Client: The target is the thioredoxin-like fold domain-containing protein from Dyadobacter, and the chosen site makes mixed demands. Aromatic and other nonpolar side chains need covering, loop backbone needs hydrogen-bonding partners, and acidic and basic side chains sit close by. A small binder has to answer all of this with one face. Here are the two chains, each numbered sequentially.

Target: MISMVLVFLTNIFTPFSHELAAQSIPVVTRNVVAEKTKFIVFSGSDWCKSCIRFRKKVLSDPAFETFAKENLDVVVADFPQRIKLPKEVVEQNEALAEKYNPKGVFPNLVLISPNGSHSEIIEYSNQTPQEFVNELKNYLQRLNE

Starting binder, 66 residues: DDDFFPRFERDGDNVIVYVYDRRRRLRFRIPRVNRRNGRMQLRYHLNRQGFSEEQIEQAAQAWRRW

How does the starting binder meet the site?

Consultant: Every structure and binding effect discussed here is computed, not measured, so whether any of these designs really binds is unknown. In the starting model, the binder's first helix and the loop before it do most of the work. The side chains of binder Asn34, Asn37, Gln41 and Arg43 hydrogen-bond to target backbone at Gln81, Pro80, Pro80 and Pro102 respectively. Binder Met40 covers target Phe79, Ala97, Asn101 and Phe106, while binder Tyr44 lies against target Trp47 and Phe106. Binder Arg39 and Arg64 form salt bridges with target Glu94 and Glu98. Binder Glu53, on the second helix, rests on target Lys103, and binder Arg36 sits near target Lys84, which has the same charge. This design is the first reference.

Client: Take the triple mutant D2P, H45R and E53I: one mutation near the N-terminus, one on each helix. How does it fare?

Consultant: It ranks far higher than the starting design in the predictions and becomes the reference. Residues 2 and 45 have no steady target contact before or after. At position 53, Glu touches target Lys103, whereas Ile covers both Pro102 and Lys103. Binder Asn47 also gains contact with Lys103, while Met40 loses Asn101. A nonpolar side chain plausibly suits the proline better than a charged one, but the three mutations arrive together, so the gain can't be assigned to E53I alone.

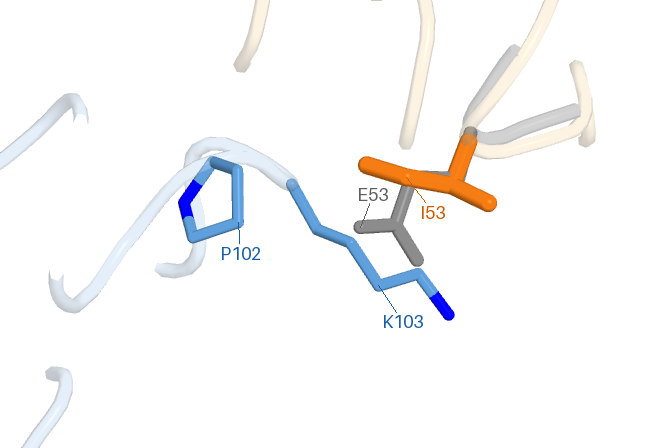
E53I in close-up, with the old side chain in gray, the new one in orange and target residues Pro102 and Lys103 in blue. Each close-up shows one of several predicted models, with close polar atoms joined by dashes; some don't hold up in repeat predictions, and the text doesn't count them.

Client: Next is Q41E on the first helix, a neutral amide exchanged for a carboxylate of similar size. What happens?

Consultant: The modelled interaction gets weaker, and the reference stays. Gln41 hydrogen-bonds to target Gln81 and lies against it; Glu41 only grazes that residue. Nearby, binder Asn34 loses its contact with Gln81 and Asn37 loses Phe79, though Met40 picks up Gly104. The likely reason is the new negative charge, which suits this neutral neighbor less well than an amide does.

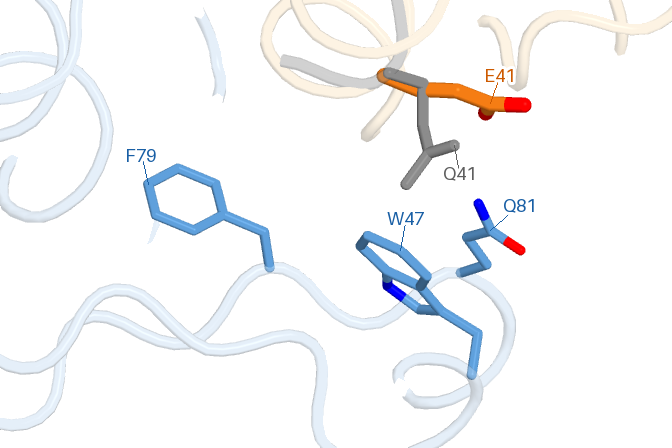
Q41E in close-up, with target residues Trp47, Phe79 and Gln81.

Client: What does Y44R do, also on the first helix?

Consultant: This mutant ranks far lower in the predictions, so it is not carried forward. In the reference, Tyr44 lies against target Trp47 and Phe106. With Arg44 the prediction settles on no clear placement, leaving no new contacts to read. An inference from the old ones is that two aromatic neighbors favor a flat aromatic ring over a flexible charged chain.

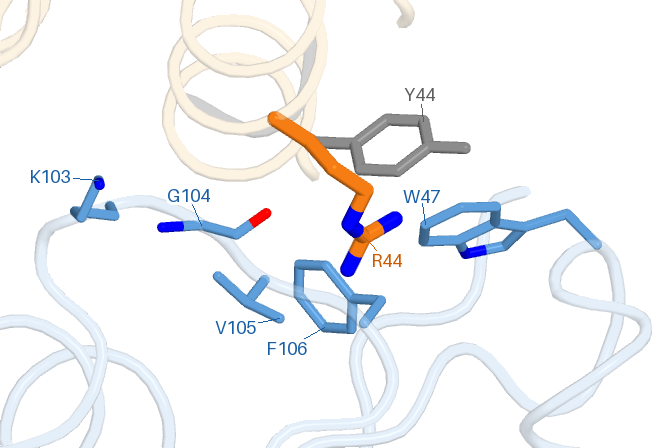
Y44R laid onto the earlier design's pose, with target residues Trp47, Lys103, Gly104, Val105 and Phe106.

Client: One position earlier, R43L trades a long charged side chain for a shorter nonpolar one. Does the site accept it?

Consultant: Predicted binding becomes much weaker, and the reference is unchanged. The side chain of Arg43 hydrogen-bonds to the backbone of target Pro102 and also rests against that proline. The Leu43 mutant has no reliable modelled placement. Leucine could offer nonpolar contact but no side-chain hydrogen bond, which may be why it fails here.

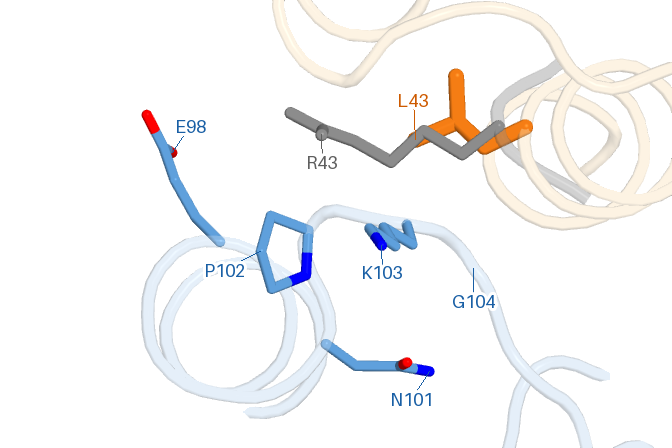
R43L in close-up, with target residues Glu98, Asn101, Pro102, Lys103 and Gly104.

Client: Consider D3T, N47R and A59L together, spread over the N-terminal loop and both helices.

Consultant: The modelled interaction gets far weaker, and the mutant is dropped. Only Asn47 has a steady contact in the reference, against target Lys103; Asp3 and Ala59 have none. The triple mutant gives no dependable pose. Arg47 would bring a second positive charge towards Lys103, a possible source of trouble, but nothing here separates it from the other two mutations.

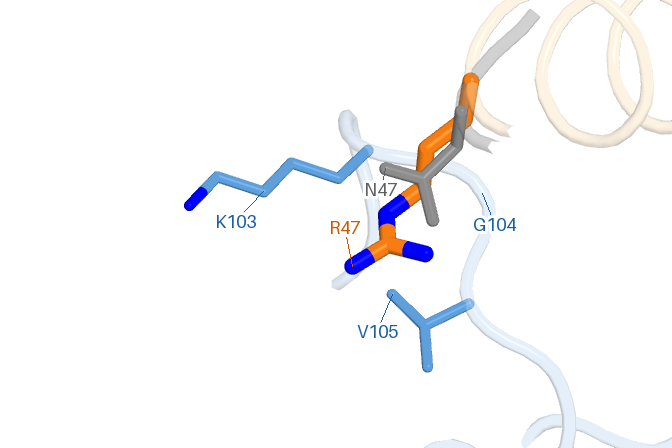
N47R in close-up, with target residues Lys103, Gly104 and Val105.

Client: And M40P with I56K and E57K, the first on helix 1 and the others on helix 2?

Consultant: It ranks far below the reference, which stays in place. Met40 covers target Phe79, Ala97 and Phe106. Ile56 makes only slight contact with Pro102 and Lys103, and Glu57 with Pro102. No confident arrangement emerges for the mutant. Proline tends to disrupt a helix, so M40P is a plausible culprit, though the two lysines can't be cleared.

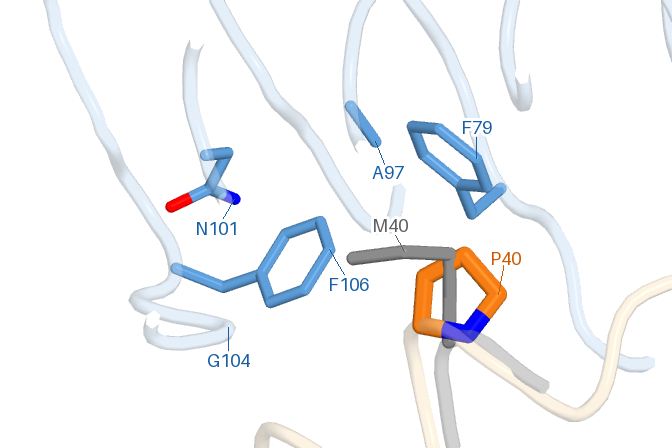
M40P in close-up, with target residues Phe79, Ala97, Asn101, Gly104 and Phe106.

Client: What about R36I, Y44E and E57F, which change charge at all three positions?

Consultant: Predicted binding drops by a large margin, so the reference holds. Arg36 sits near target Lys84, a like-charge pairing that isoleucine would remove. Tyr44 lies on Trp47 and Phe106, and Glu57 just reaches Pro102. The mutant's pose is too uncertain to show what replaces these contacts. A negative charge among aromatic rings is a likely problem, and Y44R already does badly alone, but the share of each mutation remains unknown.

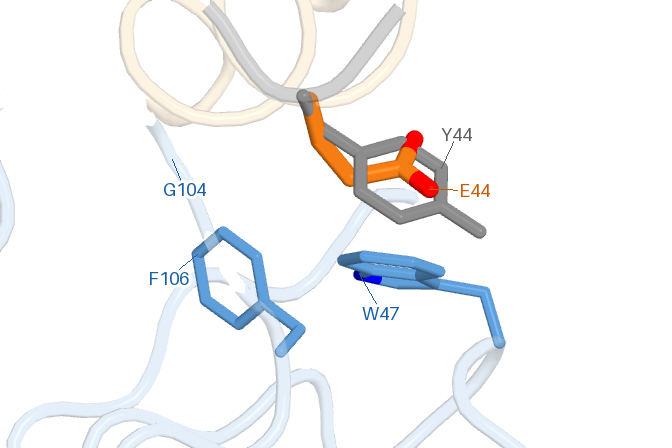
Y44E in close-up, with target residues Trp47, Gly104 and Phe106.

Client: R43G removes the side chain at position 43 altogether. What is the result?

Consultant: The mutant ranks far lower in the predictions and is set aside. Arg43's hydrogen bond to the Pro102 backbone and its contact with that proline both depend on a side chain that glycine lacks. That absence probably explains the loss, although the model offers no trustworthy pose to confirm it.

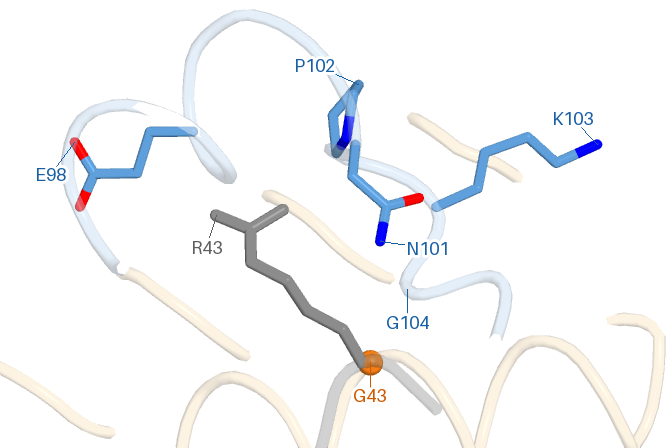
R43G laid onto the earlier design's pose, with target residues Glu98, Asn101, Pro102, Lys103 and Gly104.

Client: Now a milder-looking set: R36K, R39Q and I53S.

Consultant: The modelled interaction gets weaker, though not drastically, and the reference remains. Arg39 forms salt bridges with target Glu94 and Glu98; the neutral Gln39 merely brushes Glu98. Ile53 covers Pro102 and Lys103, whereas the small, polar Ser53 has only a light touch on Lys103. Lys36 leaves the neighborhood of Lys84 for faint contact with Gln81 and Val90. Losing the charge pairing at position 39 is one likely cost, but the mutations are not separated.

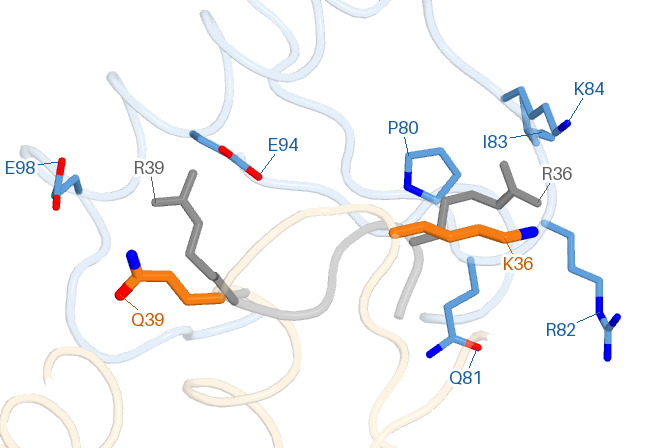
R36K and R39Q in close-up, with target residues Pro80, Gln81, Arg82, Ile83, Lys84, Glu94 and Glu98.

Client: I53L swaps one nonpolar side chain for another with the same number of atoms. Does that matter?

Consultant: It does: the mutant ranks higher in the predictions and becomes the new reference. Leu53 covers target Pro102 and Lys103 just as Ile53 does, so the local contacts don't account for the gain. Elsewhere, binder Arg36 now rests against Lys84. Leucine's different branching may fit this surface better, but that is only a guess.

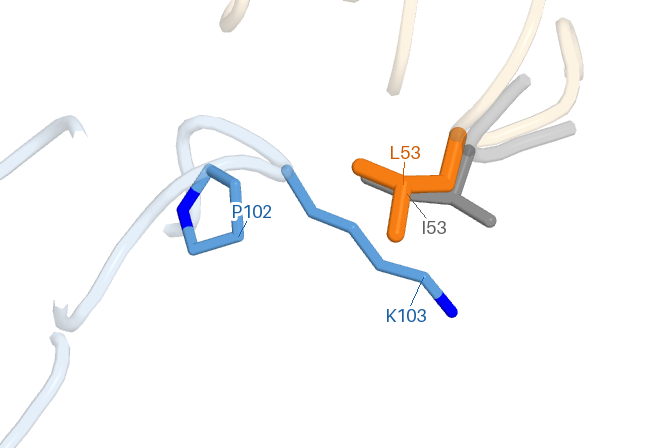
I53L in close-up, with target residues Pro102 and Lys103.

Client: Back on helix 1, R43D reverses the charge. How does it rank?

Consultant: Far lower in the predictions, leaving the reference as it is. Arg43 again supplies both the side-chain hydrogen bond to the Pro102 backbone and the contact with that residue. Asp43 yields no clear pose. Its side chain is much shorter and oppositely charged, so it probably can't do Arg43's job.

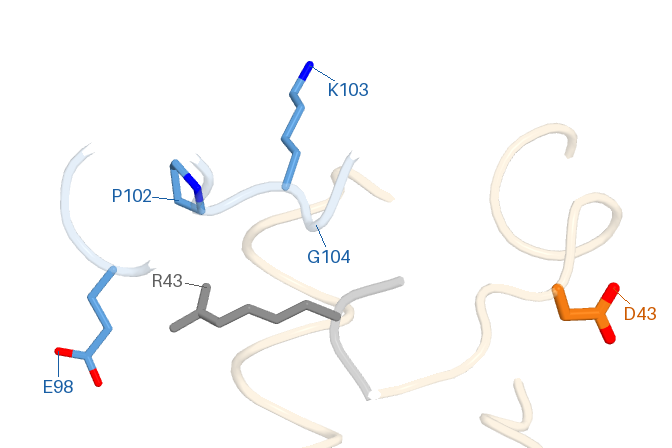
R43D laid onto the earlier design's pose, with target residues Glu98, Pro102, Lys103 and Gly104.

Client: R43Q keeps a polar side chain able to hydrogen-bond. Is that enough?

Consultant: No, the modelled interaction still gets far weaker, and the reference stands. Gln43 keeps the hydrogen bond to the Pro102 backbone but loses the steady contact against the proline. Binder Arg36 also comes away from Lys84. The hydrogen bond alone appears insufficient; arginine's greater length may matter too.

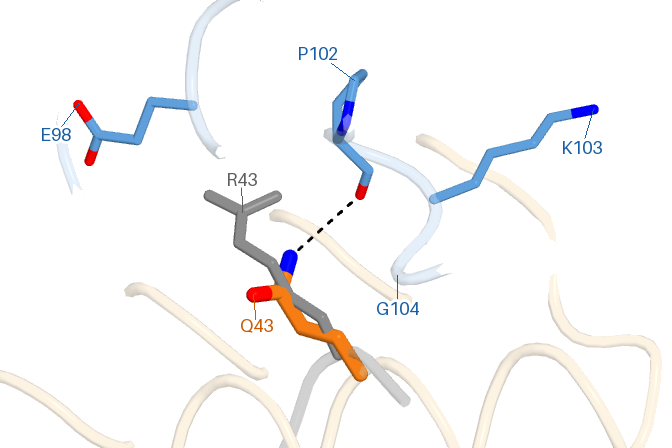
R43Q in close-up, with target residues Glu98, Pro102, Lys103 and Gly104.

Client: In the loop before helix 1, what does N34E do?

Consultant: Predicted binding gets much weaker, and the mutation is not kept. The contacts don't explain why: Asn34 lies against target Gln81, and so does Glu34. The added negative charge may be unfavorable here, but the model shows no specific clash or lost partner.

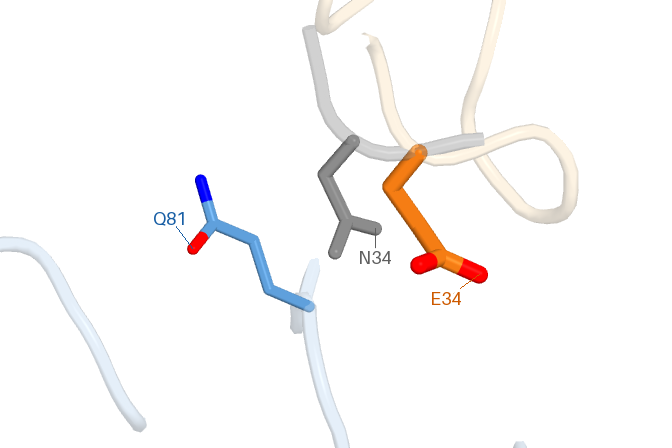
N34E in close-up, with target residue Gln81.

Client: Then R43K, Y44L and R64M, where lysine preserves the charge at 43 and leucine stays nonpolar at 44.

Consultant: This mutant falls far below the reference in the predicted ranking and goes no further. Lys43 loses arginine's hydrogen bond and has only loose contact with Pro102, Lys103 and Gly104. Leu44 still covers Trp47 and Phe106. At position 64, Arg's salt bridge with target Glu98 disappears, as Met64 finds no steady partner. Lost polar and charged contacts are the likeliest cause, but their separate costs are unresolved.

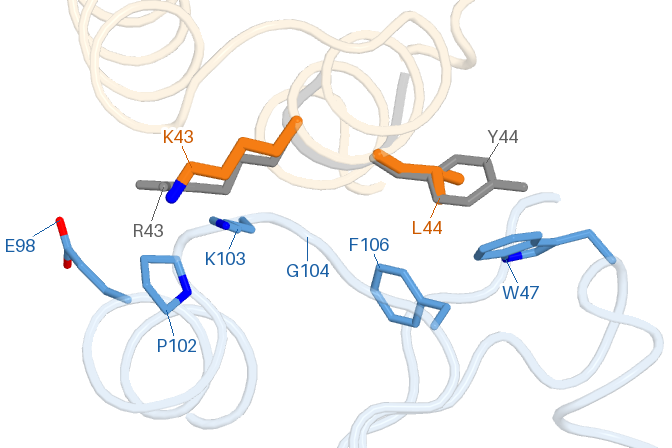
R43K and Y44L in close-up, with target residues Trp47, Glu98, Pro102, Lys103, Gly104 and Phe106.

Client: Y44W puts a larger aromatic at position 44. What changes?

Consultant: The modelled interaction gets stronger, and this mutant is the new reference. Trp44 keeps Tyr44's two partners, target Trp47 and Phe106. Binder Asn37 meanwhile gains side-chain hydrogen bonds to the backbone of Ile83 and Leu85, plus contact with Leu85. Tryptophan's larger aromatic surface plausibly suits this pair of rings, though the contacts don't show how it would lead to the changes at Asn37.

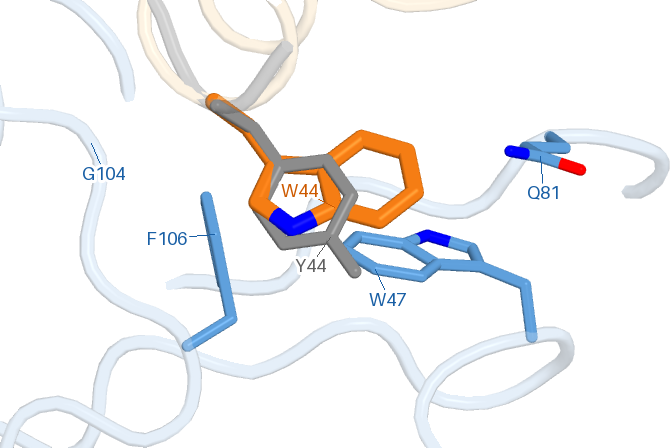
Y44W in close-up, with target residues Trp47, Gln81, Gly104 and Phe106.

Client: With Trp44 in place, what does Q41S do?

Consultant: It ranks far lower in the predictions, and the reference is retained. Here Gln41 lies against target Trp47 and Gln81, and its side chain hydrogen-bonds to Gln81 and to the backbone of Phe79. Ser41 keeps only a slight contact with Gln81. Binder Asn37 turns to Phe79, giving up its hydrogen bonds at Ile83 and Leu85, and Arg36 loses one to the backbone of Arg82. Serine is probably too short to replace glutamine's contacts.

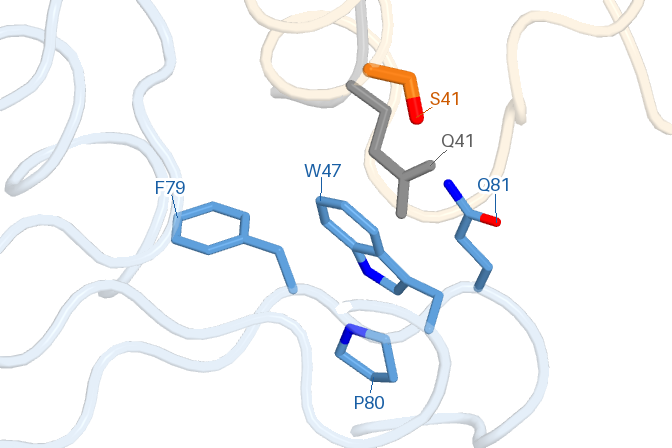
Q41S in close-up, with target residues Trp47, Phe79, Pro80 and Gln81.

Client: R43F offers an aromatic ring next to Pro102. Does that compensate for losing arginine?

Consultant: Not in the predictions, where binding becomes far weaker and the reference survives. Arg43 is still hydrogen-bonded to the Pro102 backbone and resting on the proline. Phe43 leads to no confident placement. A ring can offer nonpolar contact, but it can't replace the side-chain hydrogen bond, a likely part of the problem.

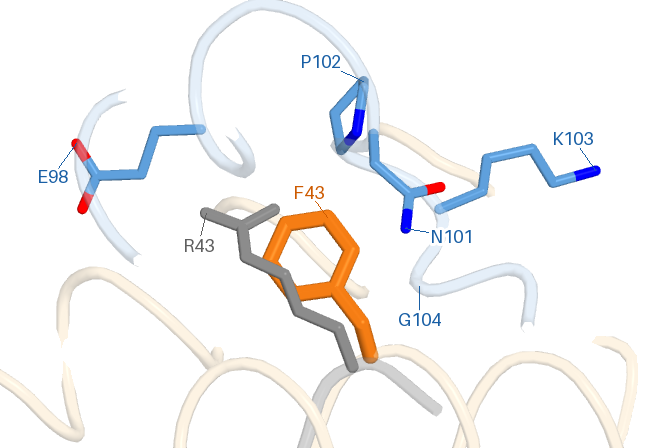
R43F laid onto the earlier design's pose, with target residues Glu98, Asn101, Pro102, Lys103 and Gly104.

Client: What of G38L, R43G and L53K combined?

Consultant: The modelled interaction is far weaker, so nothing is carried forward. Gly38 has only slight contact with target Val90 and Glu94, Arg43 holds Pro102, and Leu53 covers Pro102 and Lys103. The mutant has no well-defined pose. R43G does similarly badly alone in an earlier reference, so it may be enough to cause this; Lys53 would also put like charge beside Lys103, but its effect is hidden.

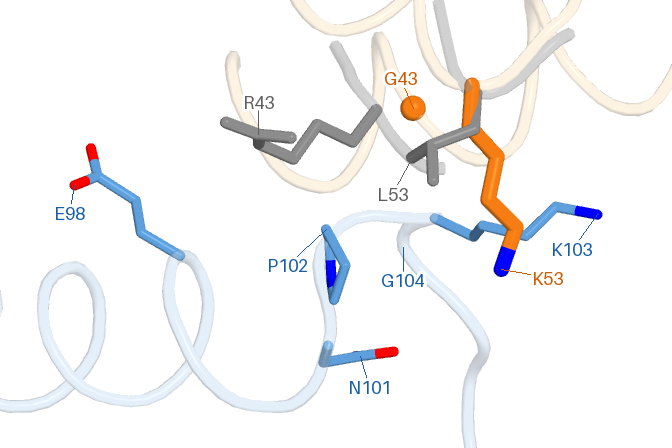
R43G and L53K laid onto the earlier design's pose, with target residues Glu98, Asn101, Pro102, Lys103 and Gly104.

Client: And R36N, N37D and R43F together?

Consultant: Again the predicted ranking is far lower, and the reference is kept. Arg36's side chain hydrogen-bonds to the backbone of Gln81 and Arg82, while its own backbone bonds to Lys84. Asn37's side chain reaches the backbone of Pro80, Ile83 and Leu85. The model gives no settled pose for the mutant. Since R43F alone is already very damaging against this same reference, the outcome says little about the two loop mutations.

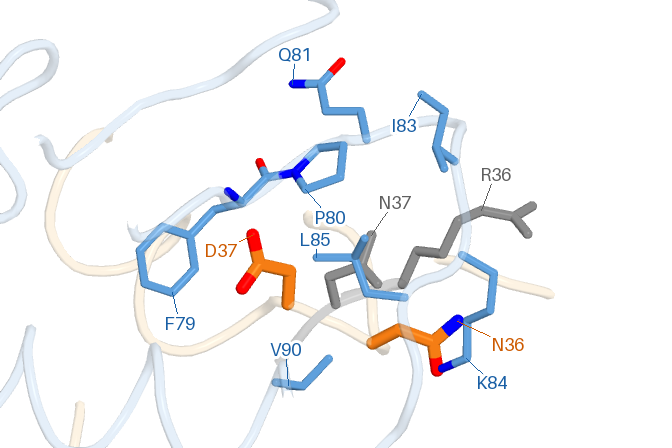
R36N and N37D laid onto the earlier design's pose, with target residues Phe79, Pro80, Gln81, Ile83, Lys84, Leu85 and Val90.

Client: Which design is the overall best, then?

Consultant: The one carrying D2P, Y44W, H45R and E53L relative to the start. It ranks far higher than the starting design in the predictions, and its modelled interface is confident.

Final binder: DPDFFPRFERDGDNVIVYVYDRRRRLRFRIPRVNRRNGRMQLRWRLNRQGFSLEQIEQAAQAWRRW

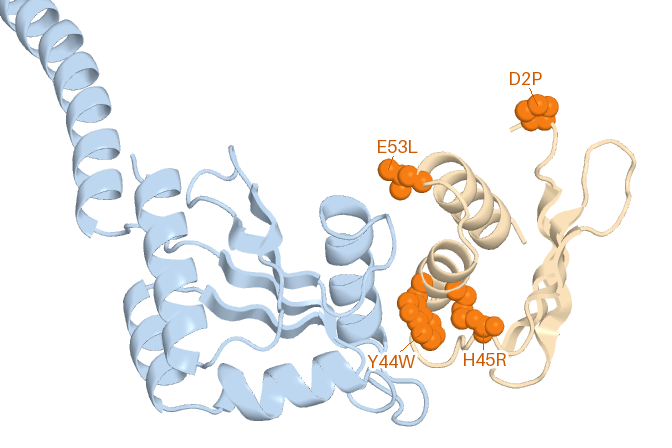
The whole final complex, with the target in pale blue, the binder in pale orange and the side chains that differ from the start as orange spheres.

Client: What does this target want from a binder?

Consultant: The predictions most clearly favor arginine at position 43, where it combines a side-chain hydrogen bond to the Pro102 backbone with contact against the proline. Leu, Gly, Asp, Gln and Phe all do far worse there alone. Lys fails too, but only in company with other mutations.

Position 44 wants a large aromatic to cover Trp47 and Phe106, with Trp favored over Tyr. Arg is strongly disfavored; Glu and Leu appear only in failing combinations. Position 41 favors glutamine, long enough and neutral enough to serve Gln81 and the Phe79 backbone. Glu is worse and Ser far worse.

At position 53, facing Pro102 and Lys103, a nonpolar side chain looks best, with Leu ahead of Ile. The evidence against Glu, Ser and Lys comes from grouped mutations. Position 34 favors Asn over Glu, for reasons the contacts leave open.

Other preferences are more tentative. Arg39 and Arg64 pair with Glu94 and Glu98, Met40 covers Phe79, Ala97 and Phe106, and Arg36 and Asn37 hold the loop backbone from Pro80 to Leu85. These are worth keeping, but their replacements are never tested alone. The cautions that follow are to avoid shortening the side chains that reach loop backbone, placing charge against the aromatic pair, and, more provisionally, adding positive charge beside Lys103.